# Editing a minibinder against a Mycobacteroides sensor domain-containing protein

Our target is a sensor domain-containing protein from Mycobacteroides, possibly just one domain of it. The site is a patch of strands and loops where aromatic and polar side chains mingle.

Target sequence: MNRRLLALLACTALLAGCGQSVTTTATSSAEPDMSVGPVKPAEIDSLPLTMDELKPIVGDKLFTAYPIERRPSGYGCGTSFPPGWAQFRSARDTGYSNFHVLQEIALYSDPAAAKSAFDQQVKQLNKCSVGHITDQTPTSVTWFSPPSGQTNDGAGGQTRVSANILFYVESSHLYDSAIIAPISDKIESKIVSVA

Starting minibinder, 82 residues: PSKESIEKEKEIFEKAKEKFAKYYKEKTGKDLSDDDTIWAVGDLAEYVDELKKNGKNVSYSSKIDEKIILEFLPIYLEELKQ

Computed backbone of the complex, before any changes:
Amino acid sequence: MNRRLLALLACTALLAGCGQSVTTTATSSAEPDMSVGPVKPAEIDSLPLTMDELKPIVGDKLFTAYPIERRPSGYGCGTSFPPGWAQFRSARDTGYSNFHVLQEIALYSDPAAAKSAFDQQVKQLNKCSVGHITDQTPTSVTWFSPPSGQTNDGAGGQTRVSANILFYVESSHLYDSAIIAPISDKIESKIVSVA
Amino acid sequence: PSKESIEKEKEIFEKAKEKFAKYYKEKTGKDLSDDDTIWAVGDLAEYVDELKKNGKNVSYSSKIDEKIILEFLPIYLEELKQ
Repeated sequence: MNRRLLALLACTALLAGCGQSVTTTATSSAEPDMSVGPVKPAEIDSLPLTMDELKPIVGDKLFTAYPIERRPSGYGCGTSFPPGWAQFRSARDTGYSNFHVLQEIALYSDPAAAKSAFDQQVKQLNKCSVGHITDQTPTSVTWFSPPSGQTNDGAGGQTRVSANILFYVESSHLYDSAIIAPISDKIESKIVSVA
Repeated sequence: PSKESIEKEKEIFEKAKEKFAKYYKEKTGKDLSDDDTIWAVGDLAEYVDELKKNGKNVSYSSKIDEKIILEFLPIYLEELKQ
């Protein structure tokens, strides 16, 4: 955590001048981690958390792992997972009371393509009629769809961009907002470690 | 939820997979892969969840004929009572 903040600050210092060239790197906040190379296609299979990796976060209430899919399974709020990815993995795990955790991971050709896809997703979430954005940074967006009537226990998720990866974590059917960020943090840690 | 409740639902899901694969074999003559069986029992769990929440049908991506899923549904409901 502290290393990312330090890296961002260090990255922003170099362009102002040449005189100057030093402090102008302070302006590159949204693309700042140019030192994090793109994830190679061979590394994508390691990125979804397994049931064993999920257990410290969600406990024993997950007990069924679905087969990994290579295409998006759809996205709430009437949006589609942003197109243009070269590889995709969708991991669905379920359990007690039909509790669901979804992890969707897309590899793009380069970090700029992944960032463009992230910005597209934010635009689509802003048009959402059944939920709303609850938090946003240049590289992360969180949304929530409250229960409506007696047919929905609520759902929510978080999309992040890191290197050339756009990924999404969702909790639904017995919605638990507390697990979303920890799962996303672990996926991002894996991305950073292999990039 | 208690550990006992979680283990009971896990056991029910696993038993439902076994029974559904057997039922599918009897009806179609075909073996069902474990992957397709997971998706099918997942569809059953969604139908039950919809019934508890006032009956709005939600279709899942199982490749299995919905008629076969729905014919098995009473058997699945009986397992839930165990």

At the outset, the binder's helix 1 lies against target F63 and Y96, while helix 2 covers target Y66 and P67 and reaches N98 and H173. The structures and outcomes we discuss are all computational, predicted by a model rather than measured in an assay.

## D35K+E46R

We begin on helix 2 with D35K+E46R, which the calculation strongly disfavors. Binder D35 originally rests on target P67, and binder E46 hydrogen-bonds to target N98 and H173. The variant cannot be placed reliably, so we have no new contacts to inspect. Reversing both charges plausibly upsets this polar region, and we keep the start as our working design.

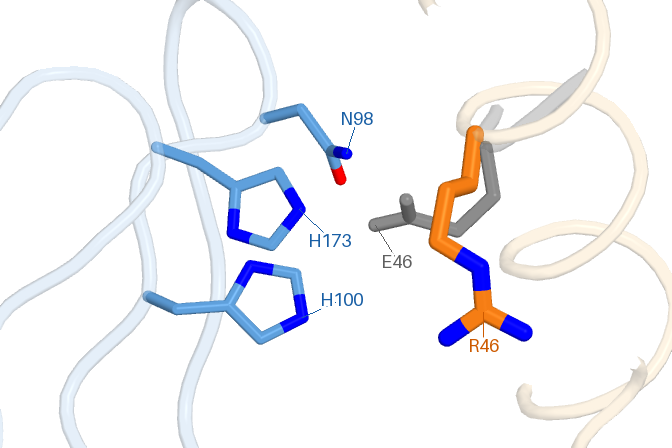
E46R, overlaid on the earlier pose, with the old side chain gray, the new one orange, and target N98, H100 and H173 blue. Here and below, any dashes link polar atoms that lie close in one sampled model; the discussion ignores those that don't recur across predictions.

## F13Y+W39Y

F13Y+W39Y is predicted to be tolerated, with essentially no change. On helix 1, Y13 keeps its contact with target T64, hydrogen-bonds to it and reaches F63. On helix 2, Y39 stays against target Y66 and P67 and hydrogen-bonds to E69, but loses R92. The new hydroxyl bonds may simply offset lost packing. Neither edit is kept.

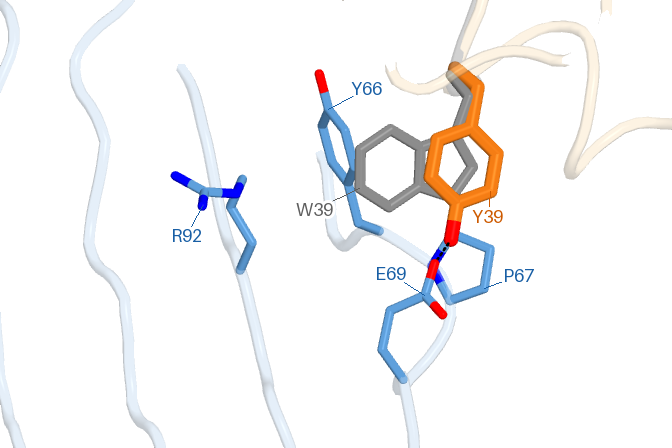
W39Y beside target Y66, P67, E69 and R92.

## K10M+Y60W

K10M+Y60W is predicted to destabilize the complex severely. Binder K10, on helix 1, lies against target F63, whereas Y60, on helix 3, has no consistent target partner. No trustworthy arrangement emerges for the variant, so the contacts cannot tell us which edit is responsible. We discard both.

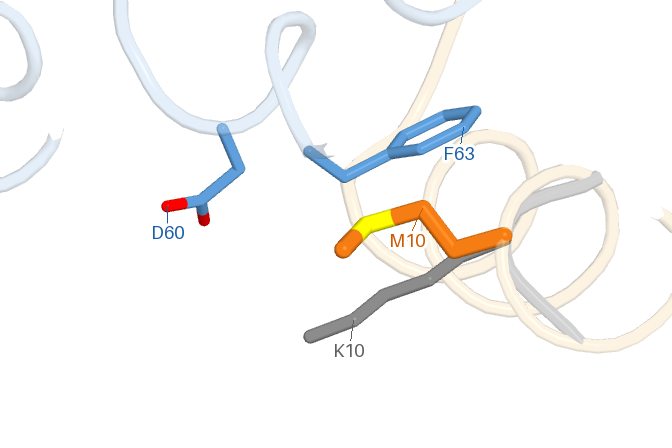
K10M, overlaid on the earlier pose, near target D60 and F63.

## G42M+Y60Q

With G42M+Y60Q, the prediction is sharply impaired binding. Binder G42, on helix 2, only grazes target Y66; methionine presses against both Y66 and R92. Binder position 60 remains without a stable target contact. Perhaps methionine crowds a close approach, or the tyrosine supports the binder's own fold. The working design stays.

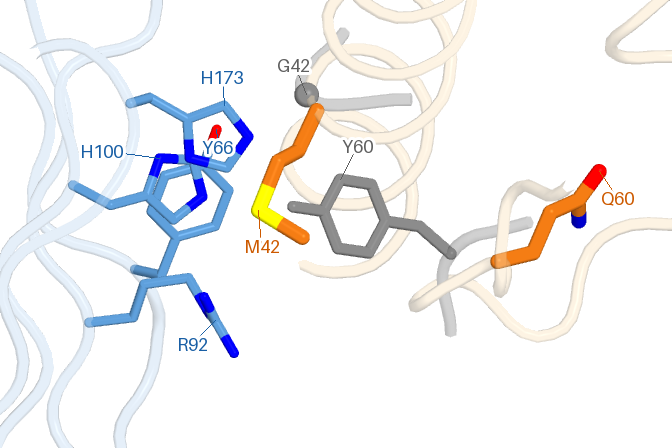
G42M+Y60Q with target Y66, R92, H100 and H173.

## I6V+E46D

I6V+E46D is favored by the calculation. Each side chain loses one carbon. On helix 1, V6 keeps target K61 and Y96 but gives up D60 and F63, while on helix 2, D46 preserves the hydrogen bonds to target N98 and H173.

The binder shifts: its F13 meets target T94, its I38 meets P67, and its W39 leaves R92. Shorter side chains may let the helices settle more comfortably, though we cannot credit either alone. This becomes the working design.

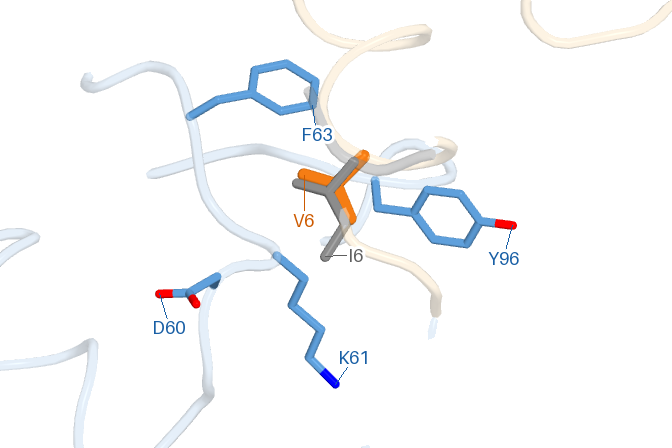
I6V, with the old binder overlaid on the new pose, among target D60, K61, F63 and Y96.

## S5E+W39R

Next comes S5E+W39R, which is predicted to improve binding. Binder W39 lies across target Y66, P67 and E69; arginine keeps P67 and forms a salt bridge with E69. On helix 1, E5 only brushes target Y96, where serine had packed. The pose moves again, bringing binder V6 to target F63 and binder D49 to target N98. The charge pair is an attractive explanation, although it is not tested alone. We carry both edits forward.

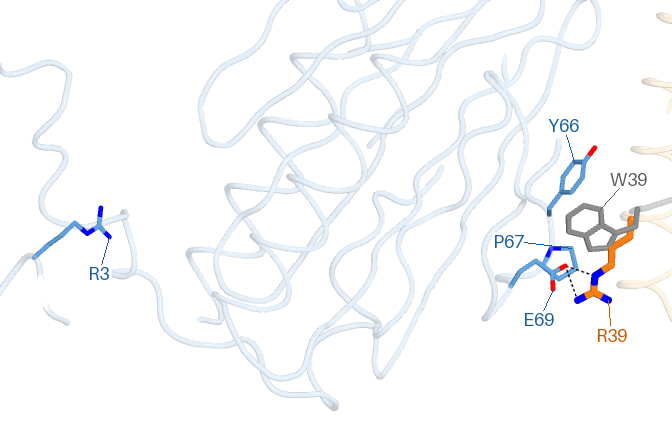
W39R with target R3, Y66, P67 and E69.

## E5V+F13Q

The calculation disfavors E5V+F13Q, both on helix 1. Valine restores packing against target Y96, but glutamine holds only target F63, where phenylalanine also covered T64. Binder V6 loses target K61, and binder D49 its packing on N98. A broad ring may suit this strand surface better than a flexible amide. We leave this pair behind.

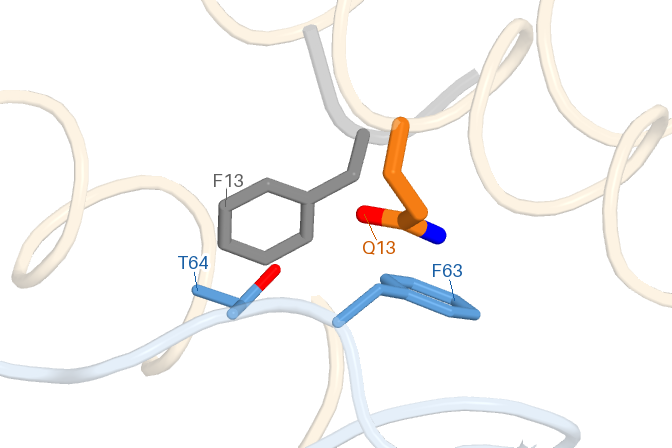
F13Q beside target F63 and T64.

## E9I+A45S

E9I+A45S is predicted to be highly damaging. Binder E9, on helix 1, touches target F63 and Y96 and hydrogen-bonds to the S97 backbone; binder A45, on helix 2, just skims target N98. The variant has no dependable pose. Isoleucine's side chain cannot hydrogen-bond, which makes it the likelier culprit, but serine may contribute. Both are dropped.

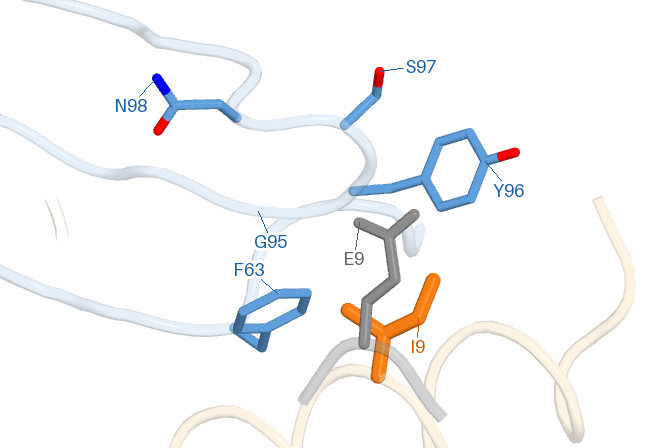
E9I, overlaid on the earlier pose, with target F63, Y96, S97 and N98.

## P1E+D35Q

P1E+D35Q is predicted to impair binding. At the binder's N-terminus, E1 keeps target Y96 and adds K61, and binder E5 also settles against Y96. On helix 2, Q35 still meets target P67, but binder I38 loses target Y66. That loss may outweigh the additions, and the working design is unchanged.

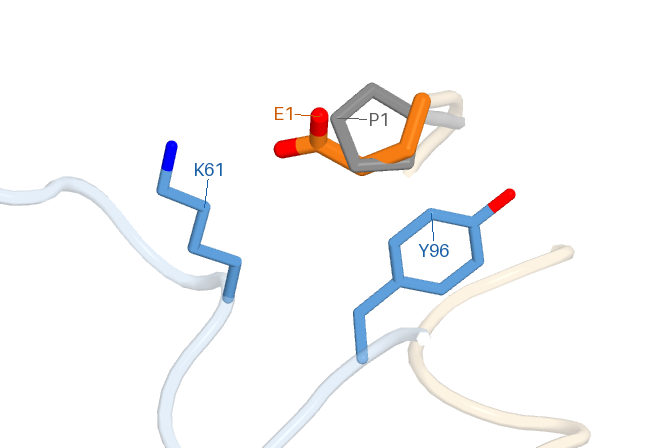
P1E near target K61 and Y96.

## V6I+F13W

V6I+F13W enlarges two helix 1 residues and is predicted to destabilize the complex. I6 adds target D60, while W13 keeps target F63 but loses T64. Binder Y60 reaches target S97, yet binder E9 and D49 lose their packing on F63 and N98, respectively. The combined bulk may seat the helix less well, and we keep neither edit.

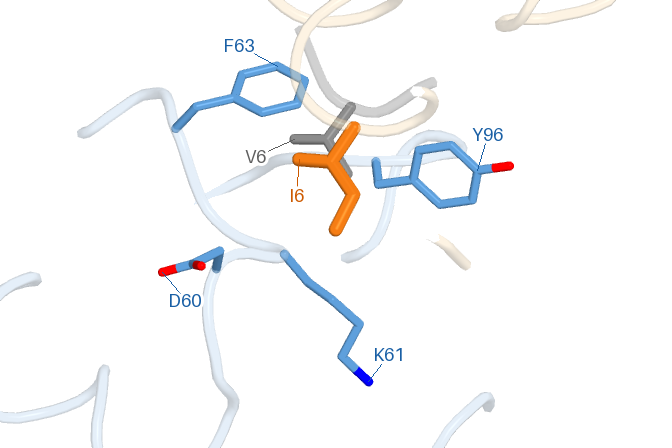
V6I among target D60, K61, F63 and Y96.

## I38V+D46G

On helix 2, I38V+D46G is heavily disfavored by the calculation. V38 retains target Y66 and P67. G46, however, loses aspartate's hydrogen bond to target N98, and binder D49 loses its bond there too. New backbone hydrogen bonds from binder G42 and D43 to target Y66 do not compensate. Releasing N98 seems the main cost, and we set the variant aside.

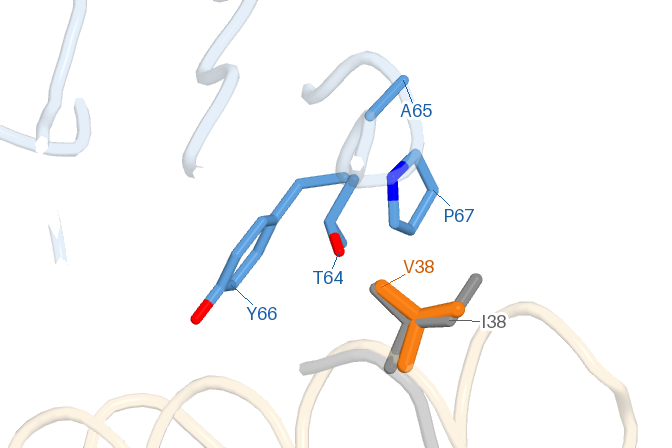
I38V beside target T64, A65, Y66 and P67.

## E9D+K63L

E9D+K63L is predicted to stabilize the complex. D9 keeps glutamate's contacts with target F63, Y96 and the S97 backbone, on a shorter side chain. On helix 3, neither K63 nor L63 consistently touches the target.

As the binder repositions, its P1, E5 and F13 gain target K61, Y96 and T94, respectively, while its V6 and D49 lose packing on F63 and N98. The shorter acid may draw helix 1 inward, or leucine may act through the binder's fold. Both join the working design.

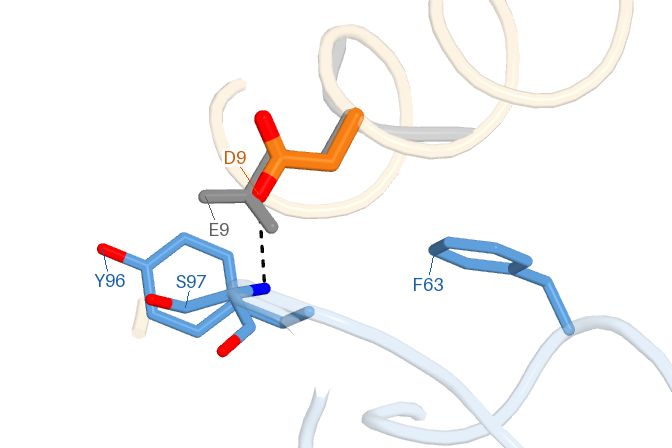
E9D, with the old binder overlaid on the new pose, beside target F63, Y96 and S97.

## V6I+R39Y

For V6I+R39Y, predicted binding is about unchanged. I6 again reaches target D60. Y39 trades the salt bridge with target E69 for a hydrogen bond and lies against Y66, P67 and E69, while binder I38 loses P67. Tyrosine may be another workable partner for E69, unless the two edits cancel. We stay with V6 and R39.

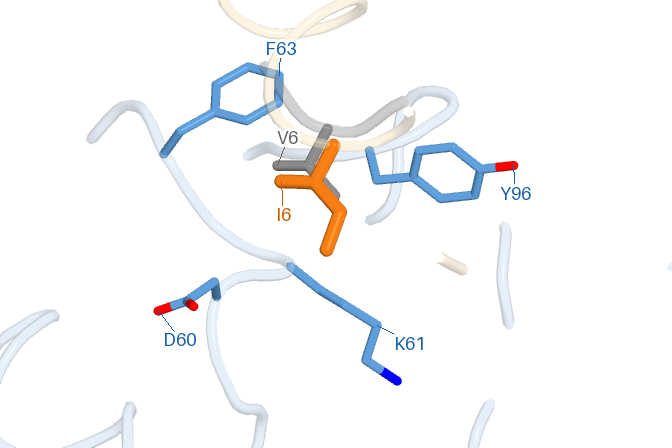
V6I with target D60, K61, F63 and Y96.

## D43L+Y47Q

D43L+Y47Q is predicted to be tolerated, without clear gain or loss. Neither helix 2 position holds a lasting target contact before or after, which probably explains why such different chemistry matters so little. We do not adopt them.

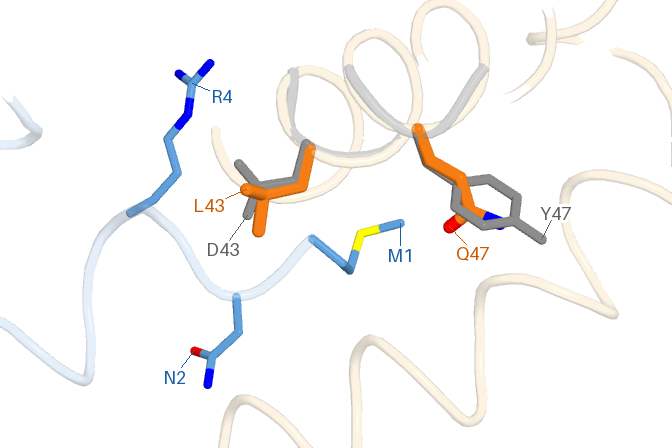
D43L+Y47Q with target M1, N2 and R4.

## D35M+D46G

D35M+D46G is predicted to impair binding severely. It removes the binder acids that sit against target P67 and hydrogen-bond to target N98, and the variant's placement is too uncertain to interpret. Both variants containing D46G fare very poorly, suggesting that the N98 bond matters, although neither isolates it. The working design stands.

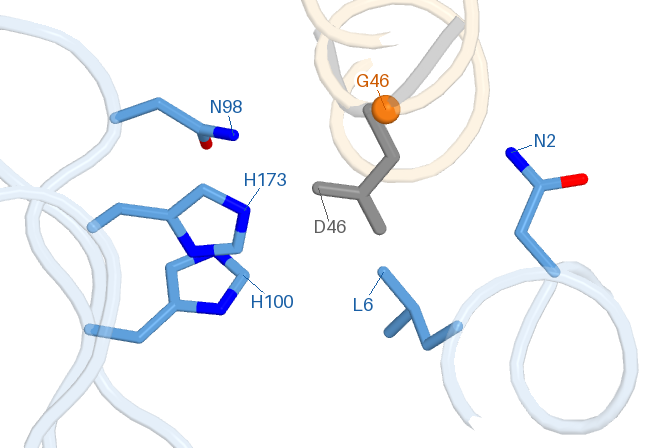
D46G, overlaid on the earlier pose, with target N98, H100 and H173.

## The resulting design: S5E+I6V+E9D+W39R+E46D+K63L

The best design overall carries these six edits, and the calculation strongly favors it over the start. Its interface is confidently predicted, and also includes binder Y60 against target S97 and N98, and binder L80 against target M1.

Final sequence: PSKEEVEKDKEIFEKAKEKFAKYYKEKTGKDLSDDDTIRAVGDLADYVDELKKNGKNVSYSSLIDEKIILEFLPIYLEELKQ

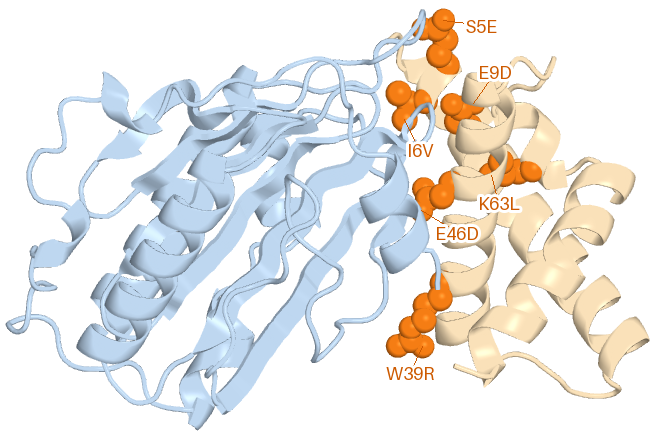
The whole final complex, with the target pale blue, the binder pale orange and side chains that differ from the start as orange spheres.

So what does this target want? Every edit came paired, so preferences at single positions are inferences. On binder helix 1, the predictions favor a compact hydrophobic residue at 6 against target K61 and Y96, a short acid at 9 bonding to the S97 backbone, and phenylalanine, or perhaps tyrosine, at 13 over target F63 and T64.

On helix 2, they favor keeping D35 and I38 against the target's Y66 and P67 region, with room left at 42. Position 39 suits a partner for target E69, either arginine or possibly tyrosine, and aspartates at 46 and 49 supply hydrogen bonds to target N98.

The predictions argue against removing the binder's acids at 9, 35 and 46, putting glutamine or tryptophan at 13, or adding bulk at 42, and they suggest caution in replacing K10 or Y60. Overall, they favor well-placed polar groups and side chains of moderate size over extra bulk.